# Fitting a minibinder to an Hpt domain

An arginine projects from a helix of the target, an Hpt domain-containing protein from Eubacteriales, and meets a cluster of acidic side chains on a 67-residue minibinder. Every structure and binding effect described here is computed rather than measured.

Target sequence: MTVQECYERIGGDYESVFGRFRKEDRIKKFVFRFPGDKSFETLCTSFESGNMEEAFRAAHTLKGVSQNLSFDRLYKSSHEITEALRAEDKEAVETLLPRVREDYELTVSTIQALQAEEA

Starting binder sequence: SVRERFLREFREFRRAPKLPYDGAYLLVLELDADEIEDGEMTDEEIRAALARLRRFAAERRARRAAQ

Predicted structure:
């Protein structure tokens, strides 16, 4: 699997990220760091504990990281849940969270598969 | 130089206590720093990166003051 194929599988925009990062090796450097990002985990634990402010900040971080890496699919779902958290709409958050989880897990597992092939 | 100014101010930004939004800012700025250290940015591009850094720092200060 190539980096470009990884982006296709996760619903990302490879042309956008290549235009910004200019080198495939730089793209890989930052993409391989993404599984270590704690924003999704923090979103889940904060929302479960009722800390809406922390959950919002975590979701906003996940959205921002996704946008900067051109993970468009995850960016879109994390944007929607960020807006639900801004509105303190718990029912909307609960409705959206499974999709954010699906997009996040797809992204991480695909990156980890690419990482394993490069090892 | 504008290169030295960016790297000094980024070092200061990284040392400050983190807020939840800092992860997205740090990703952008670490990319900028990586390109600057590799000599891949013009002085004009570095000035744009410095403006981003200062905007992020100001936003962090405003959020911290609101808490």

That arginine is the target's Arg26. With Lys23 and Lys29 it forms a basic patch, which faces binder Asp34, Glu35, Asp38 and Glu40. Earlier in the binder's second helix, Leu27 and Leu31 rest on target Phe30, and Ala24 lies against target Gly64. Each design below is made from, and compared with, the best design so far.

## The second helix and the basic patch

What happens on changing binder alanine 24 to serine and valine 28 to proline?

The pair is predicted to be tolerated, without gain, and is not kept. Ser24 stays on target Gly64 and adds a backbone hydrogen bond to target Asn68, which Pro28 contacts more fully than valine did. Binder Leu27 loses touch with target Val65, perhaps offsetting these additions.

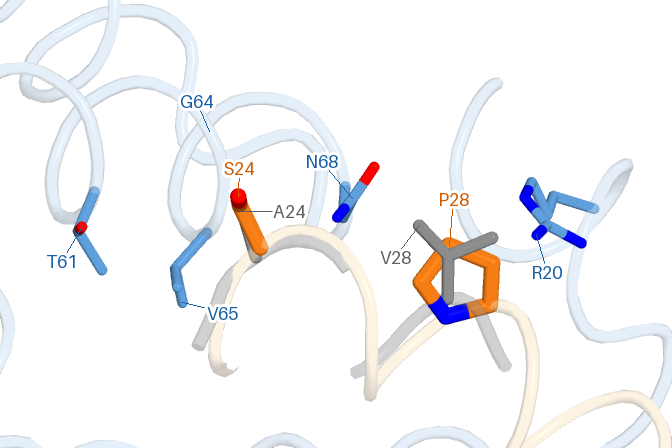
Alanine 24 to serine and valine 28 to proline near target Gly64, Val65 and Asn68, with old side chains gray, new ones orange and target residues blue. These views use one predicted model apiece and draw its polar contacts as dashes; the discussion ignores those that don't recur across predictions.

How does aspartate 34 to tyrosine fare, farther along this helix?

This mutation is predicted to be damaging. Asp34 forms salt bridges with target Arg26 and Lys29, whereas the tyrosine design cannot be placed reliably. Losing a negative charge beside the basic patch is a likely cause, and aspartate stays.

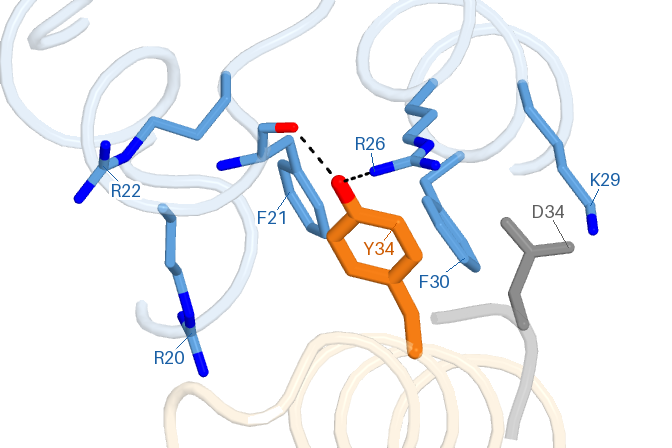
Aspartate 34 to tyrosine beside target Arg26, Lys29 and Phe30.

What follows from glutamate 35 to leucine, with glutamate 40 to aspartate in the next loop?

Together they are predicted to be strongly advantageous, and both are carried forward. Leu35 gives up glutamate's salt bridge to target Arg26 but lies against both Arg26 and Arg22, whose carbon stems can suit a nonpolar neighbor. Asp40 keeps a bridge to target Arg26, loses the one to Lys23 and gains a backbone hydrogen bond to Arg22. This design does not separate their contributions.

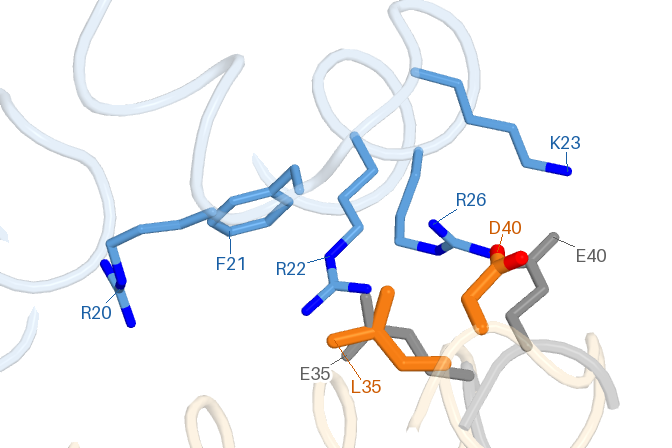
Glutamate 35 to leucine and glutamate 40 to aspartate, with target Arg22, Lys23 and Arg26.

What about leucine 35 to isoleucine, with aspartate 40 to glutamate?

The exchange is predicted to be tolerated, leaving the best design so far unchanged. Ile35 covers the same arginines as leucine, Glu40 regains target Lys23 while holding the backbone bond to Arg22, and binder Asp34 settles against target Arg26. These similar side chains appear to do similar jobs.

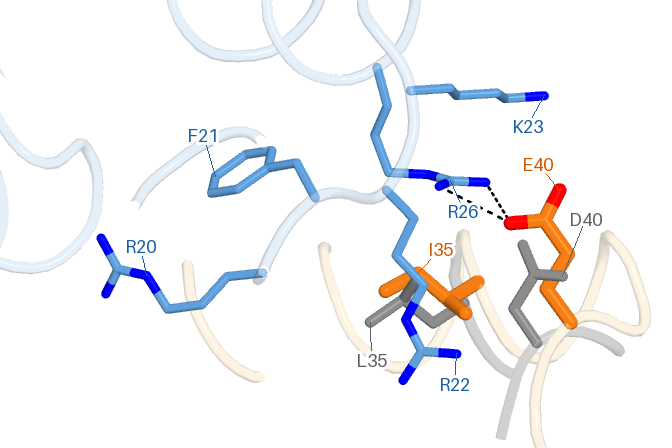
Leucine 35 to isoleucine and aspartate 40 to glutamate, facing target Arg22, Lys23 and Arg26.

## The flanking loops

What is the effect of lysine 18 to proline, in the loop before the binder's second helix?

It is predicted to be highly advantageous and is kept. Neither residue makes lasting contact with the target, although binder Ala24 gains a backbone hydrogen bond to target Asn68. Proline may stiffen the loop, and removing a positive charge may help near a basic surface, but the contacts do not explain so large a gain.

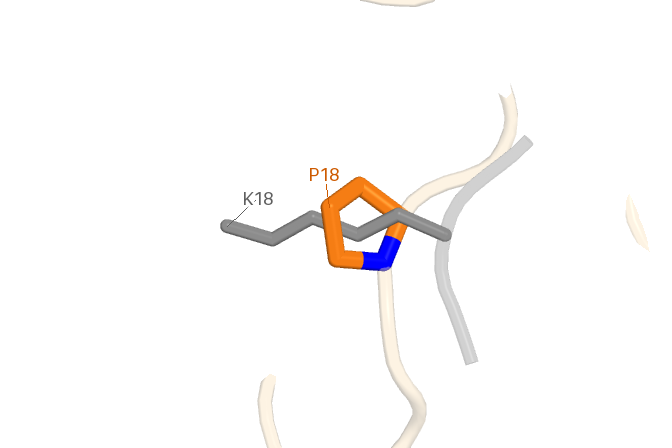
Lysine 18 to proline, with no target residue near enough to draw.

How does the binder respond to tyrosine 25 to glutamine in the second helix and methionine 41 to alanine in the following loop?

The combination is predicted to be advantageous and becomes the best design so far. Position 25 has no stable target contact before or after, and Ala41 only grazes target Arg22, where methionine had no steady partner. Binder Asp34 gains packing and a salt bridge with target Arg26, so the benefit may be indirect. Neither mutation can be credited alone.

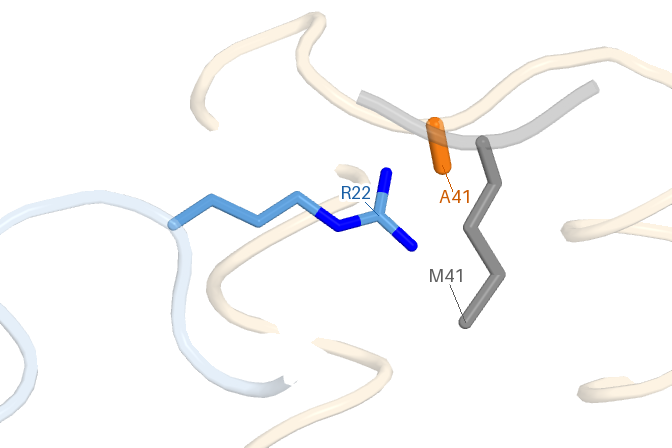
Methionine 41 to alanine near target Arg22.

What comes of tyrosine 21 to glutamate, in a binder loop, together with aspartate 34 to isoleucine?

These mutations are predicted to be severely damaging and are dropped. In the best design so far, Tyr21 nestles against target Thr42, Glu54, Arg57 and Ala58, with a hydrogen bond to Glu54 and a backbone one to Thr61. The new design has no dependable bound arrangement. Losing the ring, losing the salt bridges of Asp34, or both could be responsible.

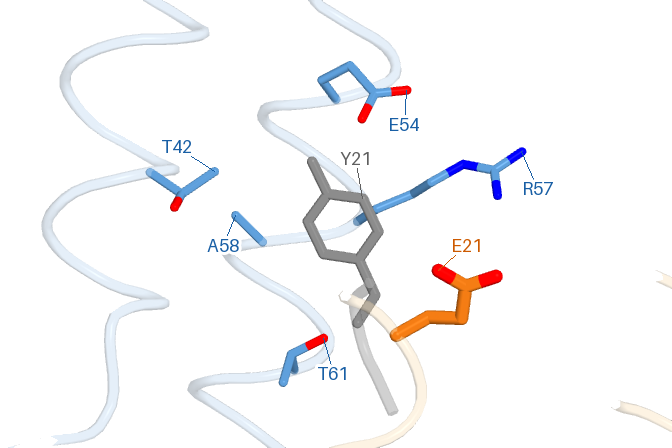
Tyrosine 21 to glutamate, overlaid on the earlier design's pose, with target Thr42, Glu54, Arg57, Ala58 and Thr61.

## The contact face of the second helix

Where do leucine 35 to aspartate and aspartate 38 to alanine leave the binder?

The pair is predicted to be very damaging and is discarded. It removes both the leucine lying on target Arg22 and Arg26 and the acid paired with target Lys23 and Arg26. No trustworthy pose emerges, which suggests that a new acid at position 35 cannot make up for these losses.

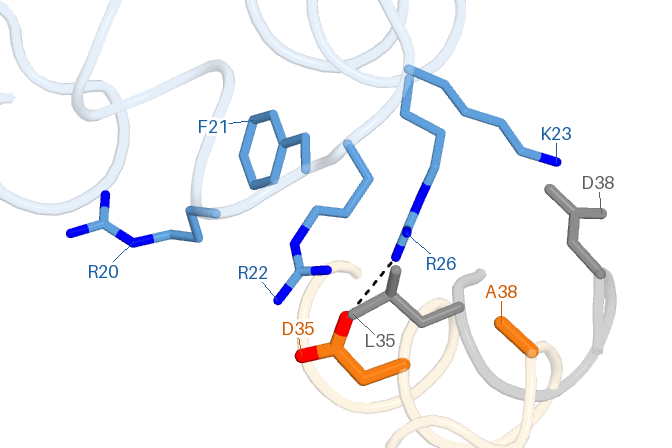
Leucine 35 to aspartate and aspartate 38 to alanine, beside target Arg22, Lys23 and Arg26.

What if leucine 27 to valine accompanies aspartate 40 to glutamate?

This design is predicted to be tolerated but no better, so it is not adopted. The shorter Val27 retains target Phe30 and Asn68 but no longer reaches Leu69, while Glu40 adds a bridge to target Lys23. Since either acid again seems to serve at position 40, the earlier gain from mutating positions 35 and 40 probably owes more to Leu35.

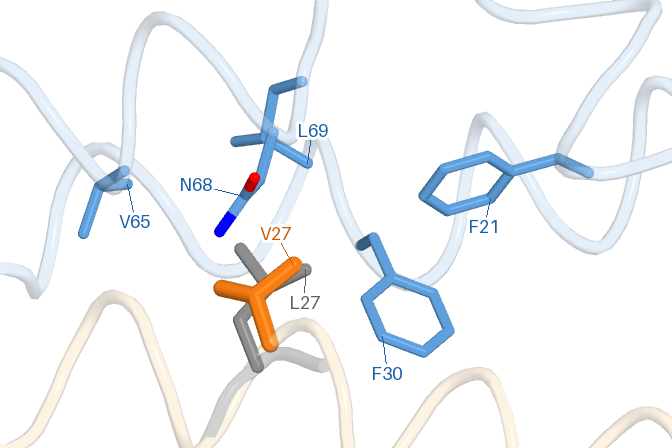
Leucine 27 to valine among target Phe30, Asn68 and Leu69.

What does leucine 31 to aspartate do in the middle of this face?

The mutation is predicted to be severely damaging, and leucine remains. Leu31 sits against target Phe21, Arg26 and Phe30, while the aspartate design has no convincing placement. Despite the nearby arginine, burying a charge against aromatic rings is probably costly.

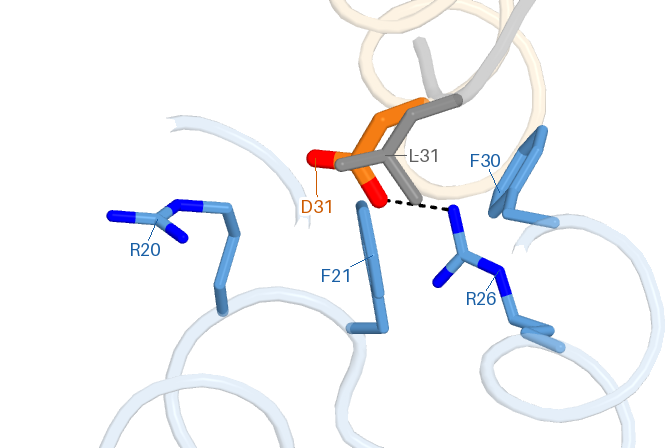
Leucine 31 to aspartate beside target Phe21, Arg26 and Phe30.

How do alanine 24 to leucine and aspartate 34 to valine fare together?

They are predicted to be strongly damaging and are set aside. Leu24 keeps target Gly64 but loses alanine's contact with Val65 and backbone bond to Asn68. Val34 touches target Arg26 and Phe30 but forms no salt bridges. Binder Tyr21, Leu31 and Leu35 also lose contacts with target Thr61, Arg26 and Arg22, respectively, as though one or both mutations shift the whole binder.

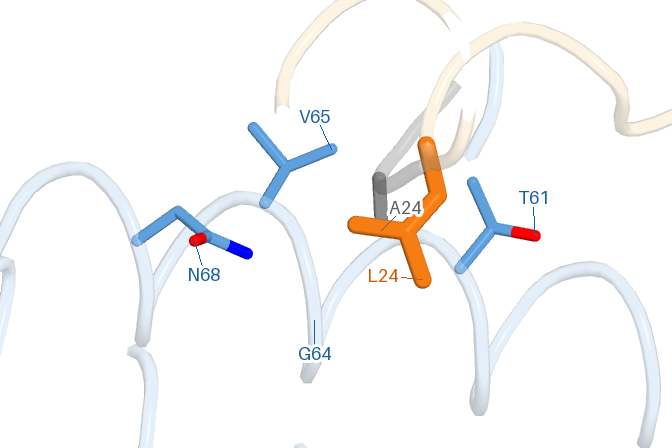
Alanine 24 to leucine near target Thr61, Gly64, Val65 and Asn68.

Does valine 28 to leucine make a difference?

It is predicted to be tolerated, with essentially no change, and valine stays. Leu28 rests on target Asn68, which valine merely brushes. As in the design with proline here, fuller contact brings no evident benefit.

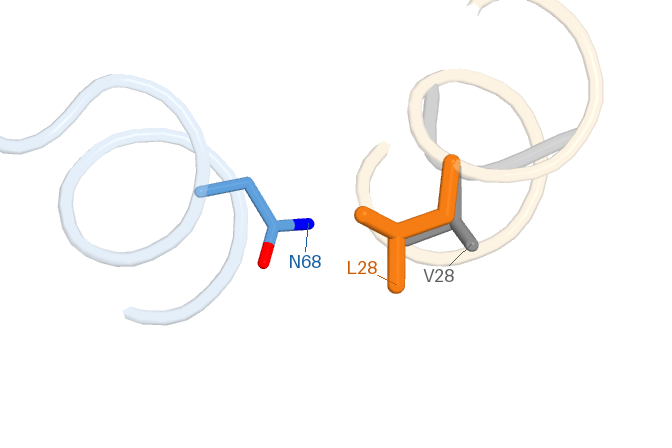
Valine 28 to leucine next to target Asn68.

What results from leucine 31 to arginine with leucine 35 to serine?

This pairing is predicted to be damaging and is not retained. Arg31 keeps target Phe21 but loses Arg26 and Phe30, while Ser35 loses target Arg22 and scarcely reaches Arg26. Binder Ala24 and Leu27 both let go of target Asn68. Reduced nonpolar packing is a plausible cause, though each mutation's share is unknown.

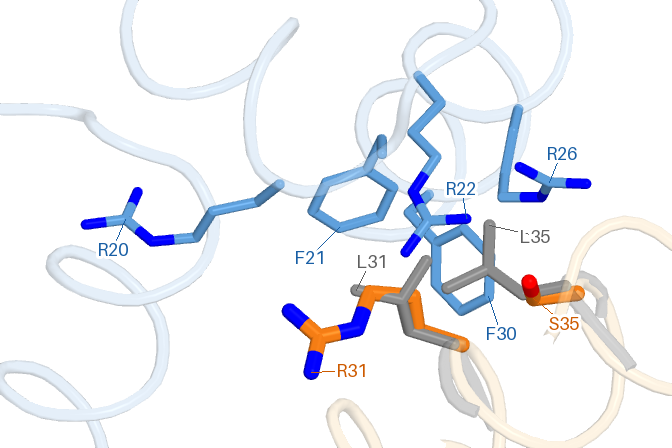
Leucine 31 to arginine and leucine 35 to serine, with target Phe21, Arg22, Arg26 and Phe30.

What does alanine 24 to serine do by itself?

Serine is predicted to be tolerated, a neutral change that is not carried forward. It keeps alanine's contact with target Gly64 and backbone bond to Asn68, adds hydrogen bonds to Asn68 and the Gly64 backbone, and loses Val65. The new bonds may only repay the cost of taking a hydroxyl out of water.

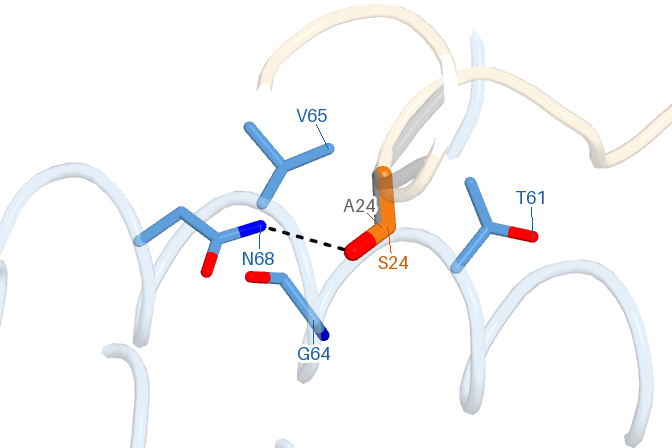
Alanine 24 to serine beside target Gly64, Val65 and Asn68.

And what if alanine 24 to serine comes with leucine 35 to tyrosine?

The two are predicted to be highly damaging, and neither is kept. Ser24 again touches target Gly64 and bonds to Asn68. Tyr35 retains leucine's arginine contacts and adds hydrogen bonds to target Arg22 and the Arg20 backbone. Because serine alone is neutral, tyrosine is the likelier cause, perhaps through its bulk, although the contacts do not explain the loss.

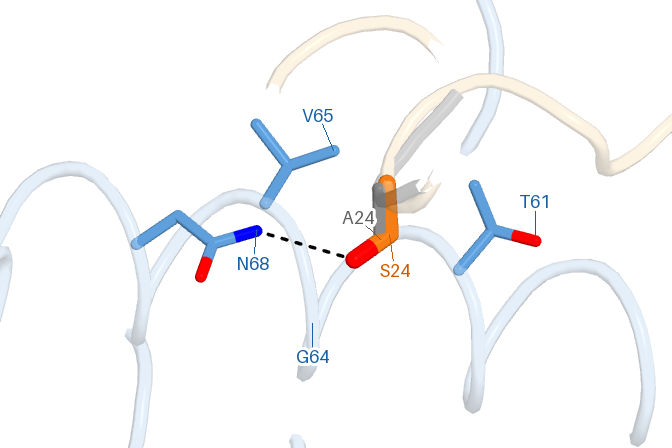
Alanine 24 to serine, with target Thr61, Gly64, Val65 and Asn68.

How does aspartate 34 to isoleucine combine with leucine 35 to alanine?

The combination is predicted to be very damaging and is left behind. Isoleucine cannot replace aspartate's bridges to target Arg26 and Lys29, and alanine offers little of leucine's surface to target Arg22 and Arg26. The binder's placement is uncertain, and either loss could contribute.

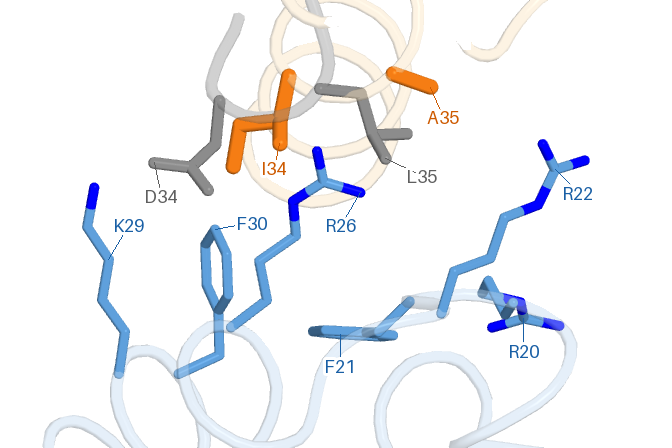
Aspartate 34 to isoleucine and leucine 35 to alanine, near target Arg22, Arg26 and Lys29.

## The whole interface

The best design overall carries lysine 18 to proline, tyrosine 25 to glutamine, glutamate 35 to leucine, glutamate 40 to aspartate and methionine 41 to alanine. Together they are predicted to be strongly advantageous over the start.

Final binder sequence: SVRERFLREFREFRRAPPLPYDGAQLLVLELDADLIEDGDATDEEIRAALARLRRFAAERRARRAAQ

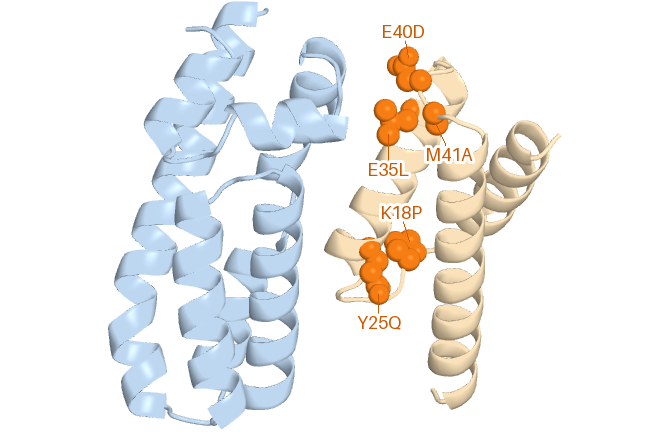
The final complex, with the target pale blue, the binder pale orange and side chains that differ from the start as orange spheres.

The predictions favor a binder that surrounds target Arg26 with both acids and nonpolar side chains. The acids are Asp34, Asp38 and either aspartate or glutamate at 40, with Glu30 and Glu45 pairing with target Arg33 and Arg22, respectively. The packing comes from leucine at 31, against the target's phenylalanines, and leucine or isoleucine at 35, along its arginines.

Elsewhere on the binder, the favored designs have tyrosine at 21, a small alanine or serine at 24, leucine or valine at 27, and proline at 18, outside the contact surface. Gln25 and Ala41 are favored as a pair.

The predictions argue against a charge at binder position 31, against removing the acid at 34, and probably against an aromatic ring at 35. Small or polar residues at 35, bulk at 24, and the loss of Tyr21 or Asp38 also look unfavorable, though that evidence comes only from paired mutations.